# Minibinder design against ribonuclease P protein

The target was the ribonuclease P protein component from Bacillota.

Target sequence: MKKTYVIKQNHEFRRLYHRGKSVANRYLVLYCLKNRLGHNRLGLTVSAKYGCAVERNRAKRLFREAYRLHEAEFKPGFDFVLVARARMQGASCADVEKALLKAARDLHVVQDVKEGMNG

Starting binder sequence: MSESQRTLEAIRQSFRDFDERRESLSVEEQKEQLAVILKALFSLSKDEEDRRAVRRLLAMLEKVKSEEEVRRAFDAFGEIYANIAAAVED

All structures and binding effects described here were computed rather than measured.

## Trial 1: R16W

Binder R16, in helix 1, lay against target H18 and R19 and hydrogen-bonded to the H18 backbone. In simulations of the complex, the R16W variant was predicted to bind less favorably than the template (the best design so far, here the starting sequence) and was dropped. Tryptophan still touched R19 but lost H18, and binder D19 and F74 lost hold of target R14. These losses probably outweighed a new backbone hydrogen bond from binder G78 to H18.

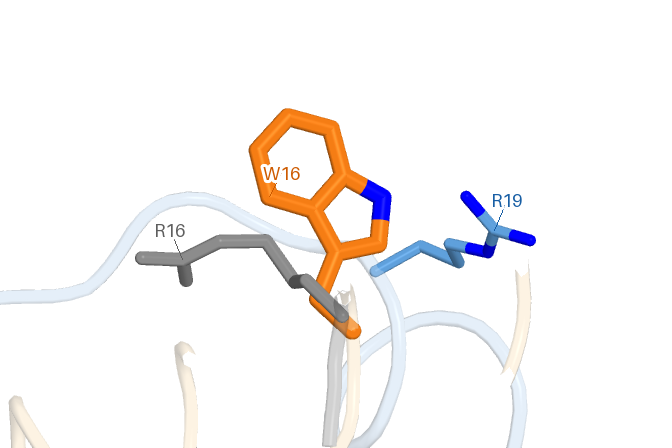
R16W beside target R19, with the old side chain in gray, the new one in orange and target residues in blue. Throughout, dashed lines are the polar contacts of just the one model drawn; the text counts only contacts that most of the models share.

## Trial 2: R12K and D47E

Binder R12, in helix 1, hydrogen-bonded to the backbone of target Y17, H18 and G20, while binder loop residue D47 formed a salt bridge with target K49. Against the target, the R12K/D47E variant was predicted to perform far worse than the template. No reliable bound arrangement emerged, although both charges were preserved. Lysine may have been unable to reproduce arginine's spread of hydrogen bonds, but the longer acid could also have contributed.

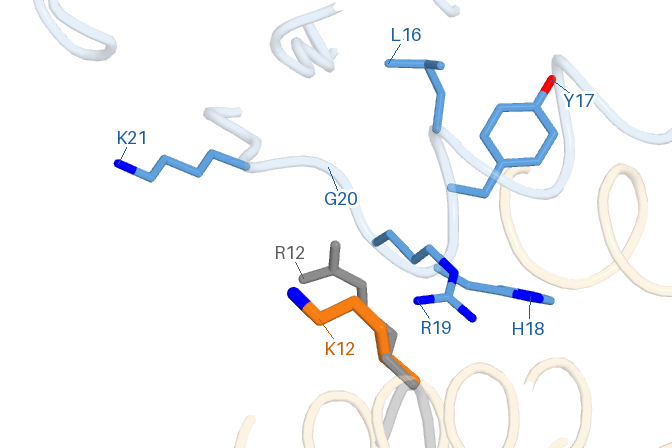
R12K with target residues L16 to K21.

## Trial 3: R12E and G78A

R12E replaced the same backbone-binding arginine, and G78A altered a helix 4 glycine that only grazed target R14, Y17 and H18. The sequence containing both was predicted to bind far more loosely, and its placement was uncertain. Glutamate cannot donate hydrogen bonds to backbone carbonyls, and the added methyl group might have crowded the interface. The two effects could not be separated.

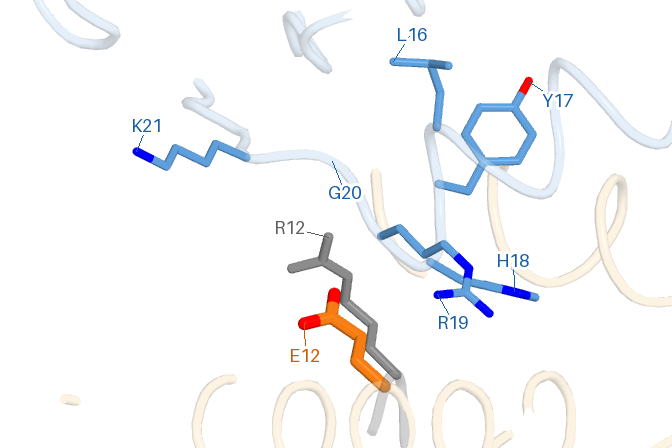
R12E with target residues L16 to K21.

## Trial 4: L61V and D75N

Binder L61, in helix 3, had no consistent contact with the target. D75, in helix 4, touched target H11 and formed a salt bridge with target R14. Together, L61V and D75N probably improved binding, according to the prediction, and the variant became the template.

V61 also stayed off the interface, and N75 rested against R14. Binder R12 gained a hydrogen bond to target S22. Binder D19 and F74 lost their contacts with R14, but an unfavorable approach between R14 and binder R22 also disappeared. Relief of that repulsion may have helped, though neither change could be credited alone.

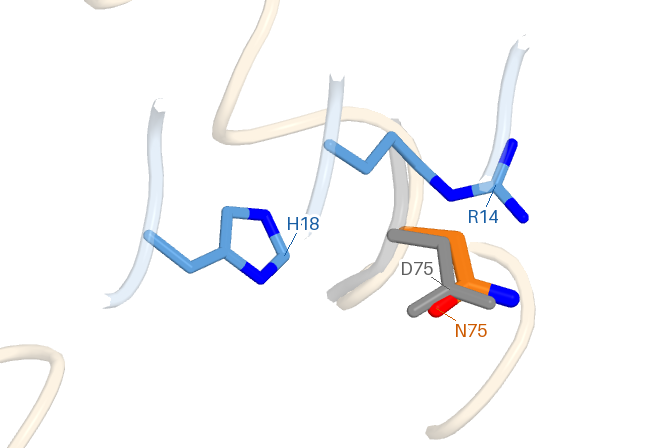
D75N with target R14 and H18.

## Trial 5: R12A and A86L

Binder R12 now hydrogen-bonded to target S22 and the backbone of Y17 and G20. Binder A86, in helix 4, made a backbone hydrogen bond to target R85. For this binder, R12A with A86L was predicted to hinder binding severely. The complex could not be modelled with confidence. Alanine removed the arginine's hydrogen-bonding group, a plausible cause, although leucine might also have been too bulky.

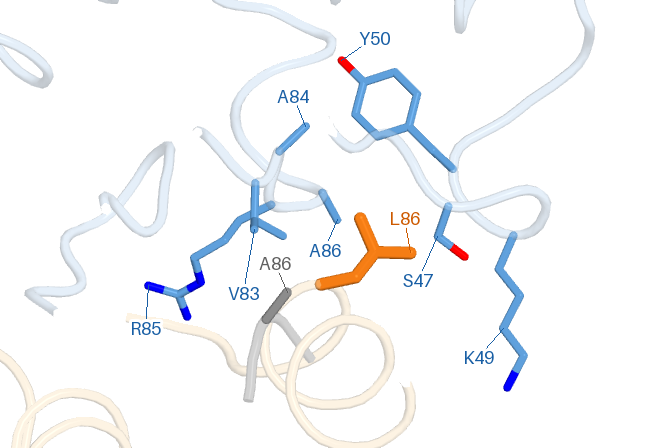
Binder change A86L among target residues including S47, K49, V83 and R85.

## Trial 6: R16M and F77I

Binder R16 lay against target H18 and R19, while F77, in helix 4, only brushed H18. The computed call on R16M with F77I was far worse than the template. No dependable binding mode was found. Methionine lacked arginine's polar tip, and a β-branched isoleucine could have disturbed the helix packing, so either might have been responsible.

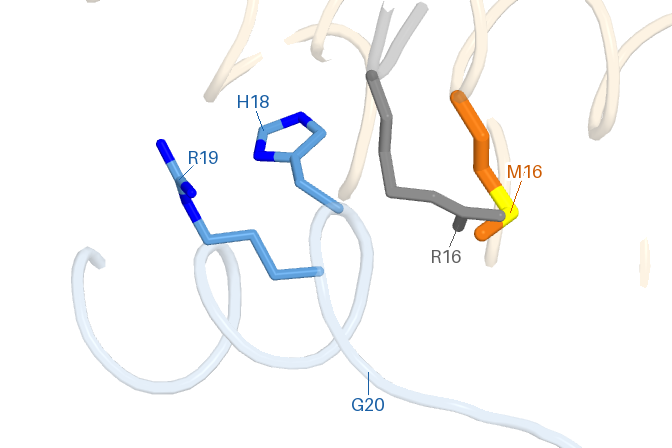
R16M with target H18, R19 and G20.

## Trial 7: A87D

Binder A87, near the end of helix 4, made only marginal contact with target K49. In simulations, the A87D variant was predicted to bind more favorably than the template, and so replaced it.

The aspartate formed a salt bridge with K49, and the binder shifted. Binder R12 gained packing and a backbone hydrogen bond at target H18, and binder F15 reached target R14. The links from binder R12 to target S22, D19 to R19 and F74 to H18 were lost. Placing an acid beside the lysine was the likely benefit, perhaps aided by the new seating.

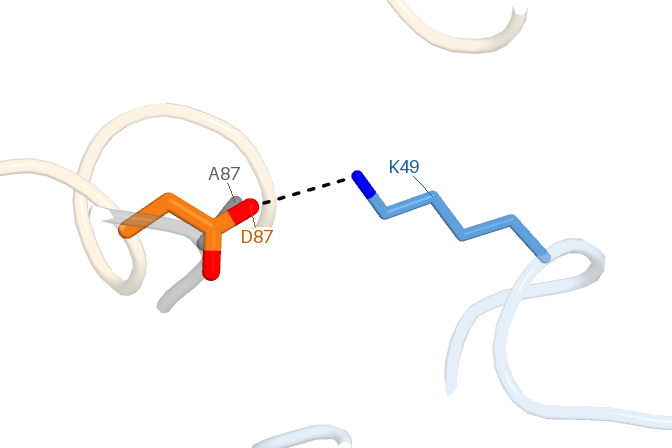
A87D with target K49.

## Trial 8: D47S

Binder loop residue D47 still formed a salt bridge with target K49. Against the target, the D47S variant was predicted to perform far worse than the template. It had no well-defined position on the target. A short, neutral serine could not keep the salt bridge, which suggested that this template needed the loop's grip on K49 even with D87 present.

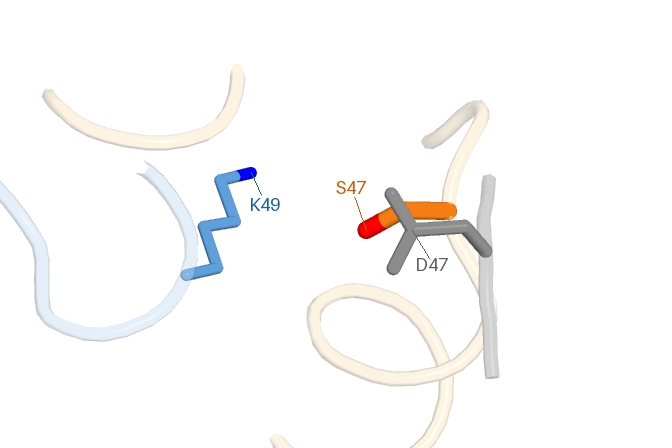
D47S with target K49.

## Trial 9: Y81I

Binder Y81, in helix 4, rested against target Y17. The sequence containing Y81I was predicted to bind the target much more loosely. The modelling did not settle on a trustworthy complex. Isoleucine is hydrophobic but shorter and branched, and it probably could not replace the broad ring against Y17.

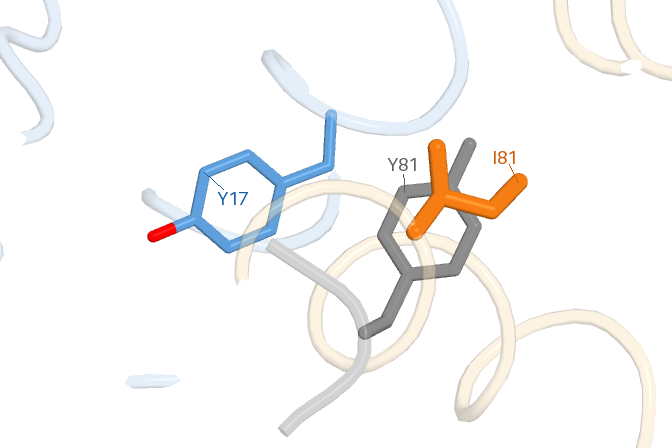
Y81I with target Y17.

## Trial 10: R16L and Y81K

Binder R16 hydrogen-bonded to the target H18 backbone and touched H18 and R19, despite sharing R19's charge. Binder Y81 lay against target Y17. R16L with Y81K probably impaired binding greatly, by prediction. The binder's placement was again unreliable. Leucine gave up side-chain hydrogen bonding, while lysine removed a ring and added positive charge near a basic surface. Both were plausible causes.

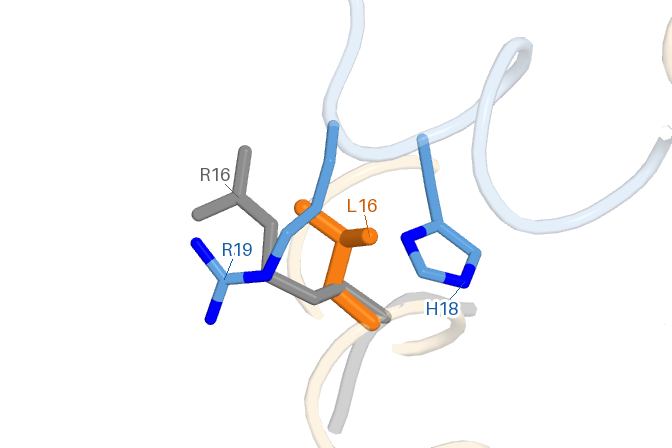
R16L with target H18 and R19.

## Trial 11: E20M

Binder E20, in helix 1, formed a salt bridge with target R19. For this binder, E20M strongly hindered predicted binding. Methionine found no lasting partner, and packing from binder D19 to target R14 and from binder D50 to target K49 was lost. Although binder R16 no longer sat close to R19's like charge, this evidently did not make up for removing the acid.

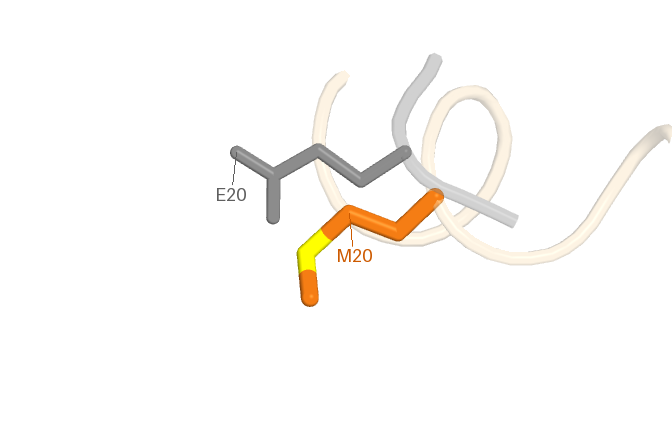
E20M, with no target residue close enough to be drawn.

## Trial 12: F74S

Binder F74, in helix 4, lay against target R14. For F74S, the computed call was worse than the template. Serine only skimmed target H18, and the binder moved. Binder R12 traded H18 for target S22, and F15 left R14, while binder N75 and G78 picked up contacts with R14 and H18, respectively. The large ring had probably helped to seat the helices on this part of the target.

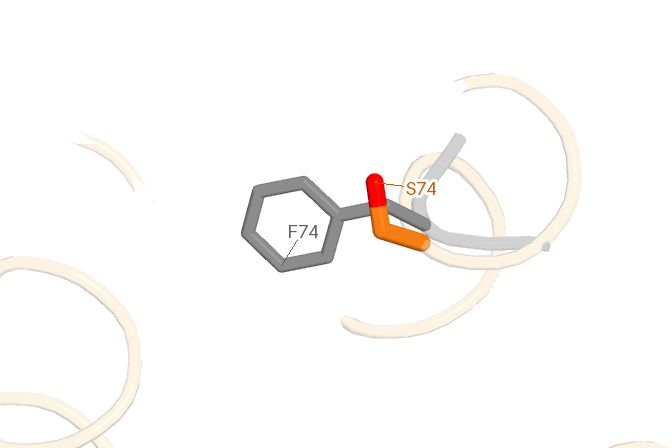
F74S, with no target residue near enough to be drawn.

## Trial 13: R12Q

Binder R12 touched target H18 and hydrogen-bonded to the backbone of Y17, H18 and G20. In simulations, the R12Q variant was predicted to bind far less favorably than the template.

Glutamine kept the bonds to Y17 and G20 but lost H18. The binder shifted, pulling F15 off target R14 and Y17 and R16 off its H18 packing, while binder D19, F74 and N75 gained contacts. This lone change showed that position 12 mattered in itself. With the earlier lysine, glutamate and alanine variants, it suggested a need for arginine's reach and guanidinium group.

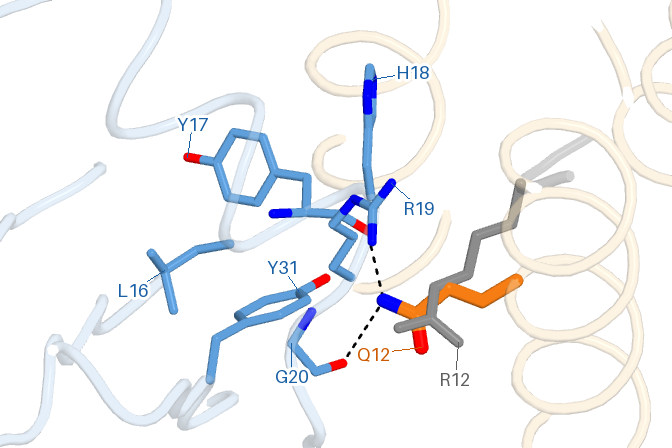
R12Q with target L16 to G20 and Y31.

## Trial 14: D47S and E49F

Binder D47 formed a salt bridge with target K49, and binder E49, in helix 3, lay against that same lysine. Against the target, the D47S/E49F variant was predicted to perform better than the template, and it was carried forward.

Binder S47 had little contact with K49, but F49 covered both target A48 and K49. Because D47S alone had fared far worse on the same template, the rescue could be assigned to E49F. The ring probably supplied nonpolar contact with the alanine and the lysine's hydrocarbon stem, while binder D50 and D87 paired with its charge. E49F was not tried alone.

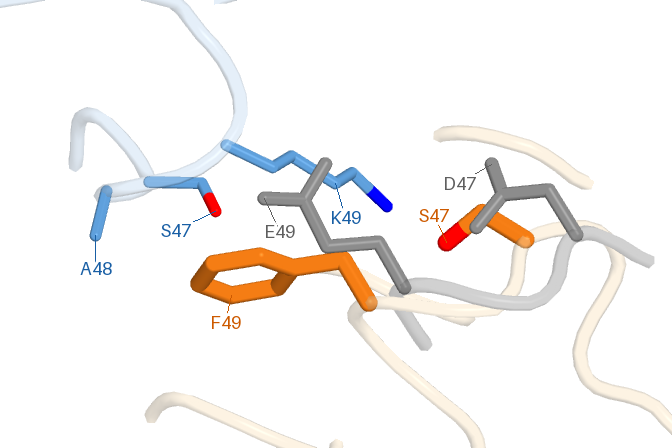
Binder changes E49F and D47S with target S47, A48 and K49.

## Trial 15: F49V and D50N

Binder F49 covered target A48 and K49, and its helix 3 neighbor D50 touched K49 and formed a salt bridge with it. The sequence containing F49V and D50N was predicted to bind far more loosely, with no convincing bound structure. Shrinking the side chain and neutralizing the acid probably weakened the hold on K49, though the share due to each was unknown.

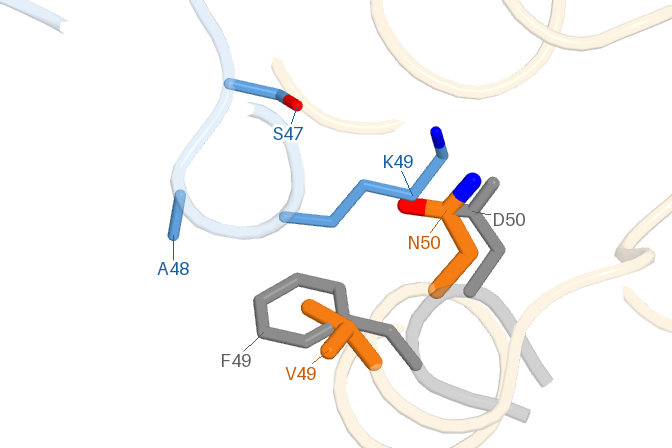
Binder changes F49V and D50N with target S47, A48 and K49.

## Trial 16: F74L and Y81F

In helix 4, binder F74 touched target R14 and Y81 touched target Y17. The predictions indicated that F74L with Y81F probably impaired binding, so the template was kept.

L74 still touched R14 and added a backbone hydrogen bond, and F81 contacted both Y17 and H18. However, binder F15 lost Y17, and binder D19 left R14 for a salt bridge with target R19. The contacts did not clearly explain the decline or show which change caused it.

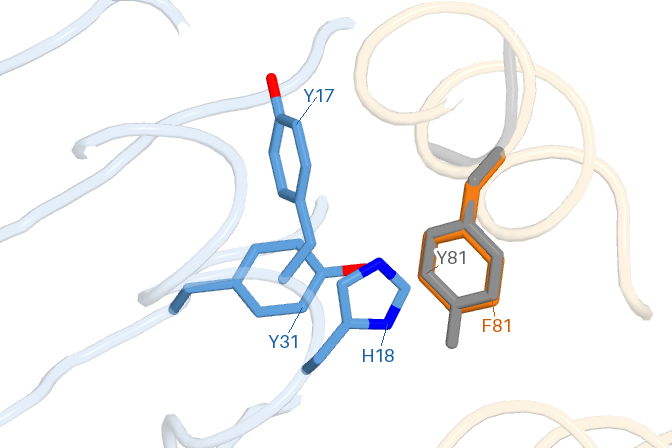
Y81F with target Y17, H18 and Y31.

## The final design

The best design came from trial 14 and carried D47S, E49F, L61V, D75N and A87D. It was predicted to bind far better than the starting binder, with a confidently modelled interface.

Final binder sequence: MSESQRTLEAIRQSFRDFDERRESLSVEEQKEQLAVILKALFSLSKSEFDRRAVRRLLAMVEKVKSEEEVRRAFNAFGEIYANIAADVED

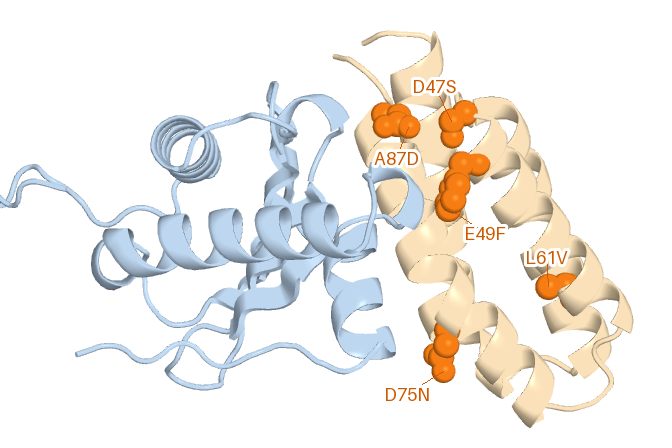
The final complex, with the target in pale blue, the binder in pale orange and side chains that differ from the start as orange spheres.

## What the predictions favor

Along target R14 to R19, the predictions favor arginines at binder positions 12 and 16, both hydrogen-bonded to the H18 backbone, with acids D19 and E20 facing target R14 and R19. Binder F15, F74 and Y81 supply aromatic surface against R14, Y17 and H18, and a neutral asparagine at 75 can hydrogen-bond to R14.

Around target K49, they favor a mix of charge and nonpolar cover: aspartates at binder positions 50 and 87, and phenylalanine at 49 reaching target A48. Binder N83 and the A86 backbone add hydrogen bonds to target S47 and R85, though neither was tested in isolation.

The predictions argue against replacing R12, even with a polar residue, putting hydrophobic side chains at 16 or 20, or removing the rings at 74 and 81. Giving up the acid at binder position 47 was tolerated only alongside F49 and D50.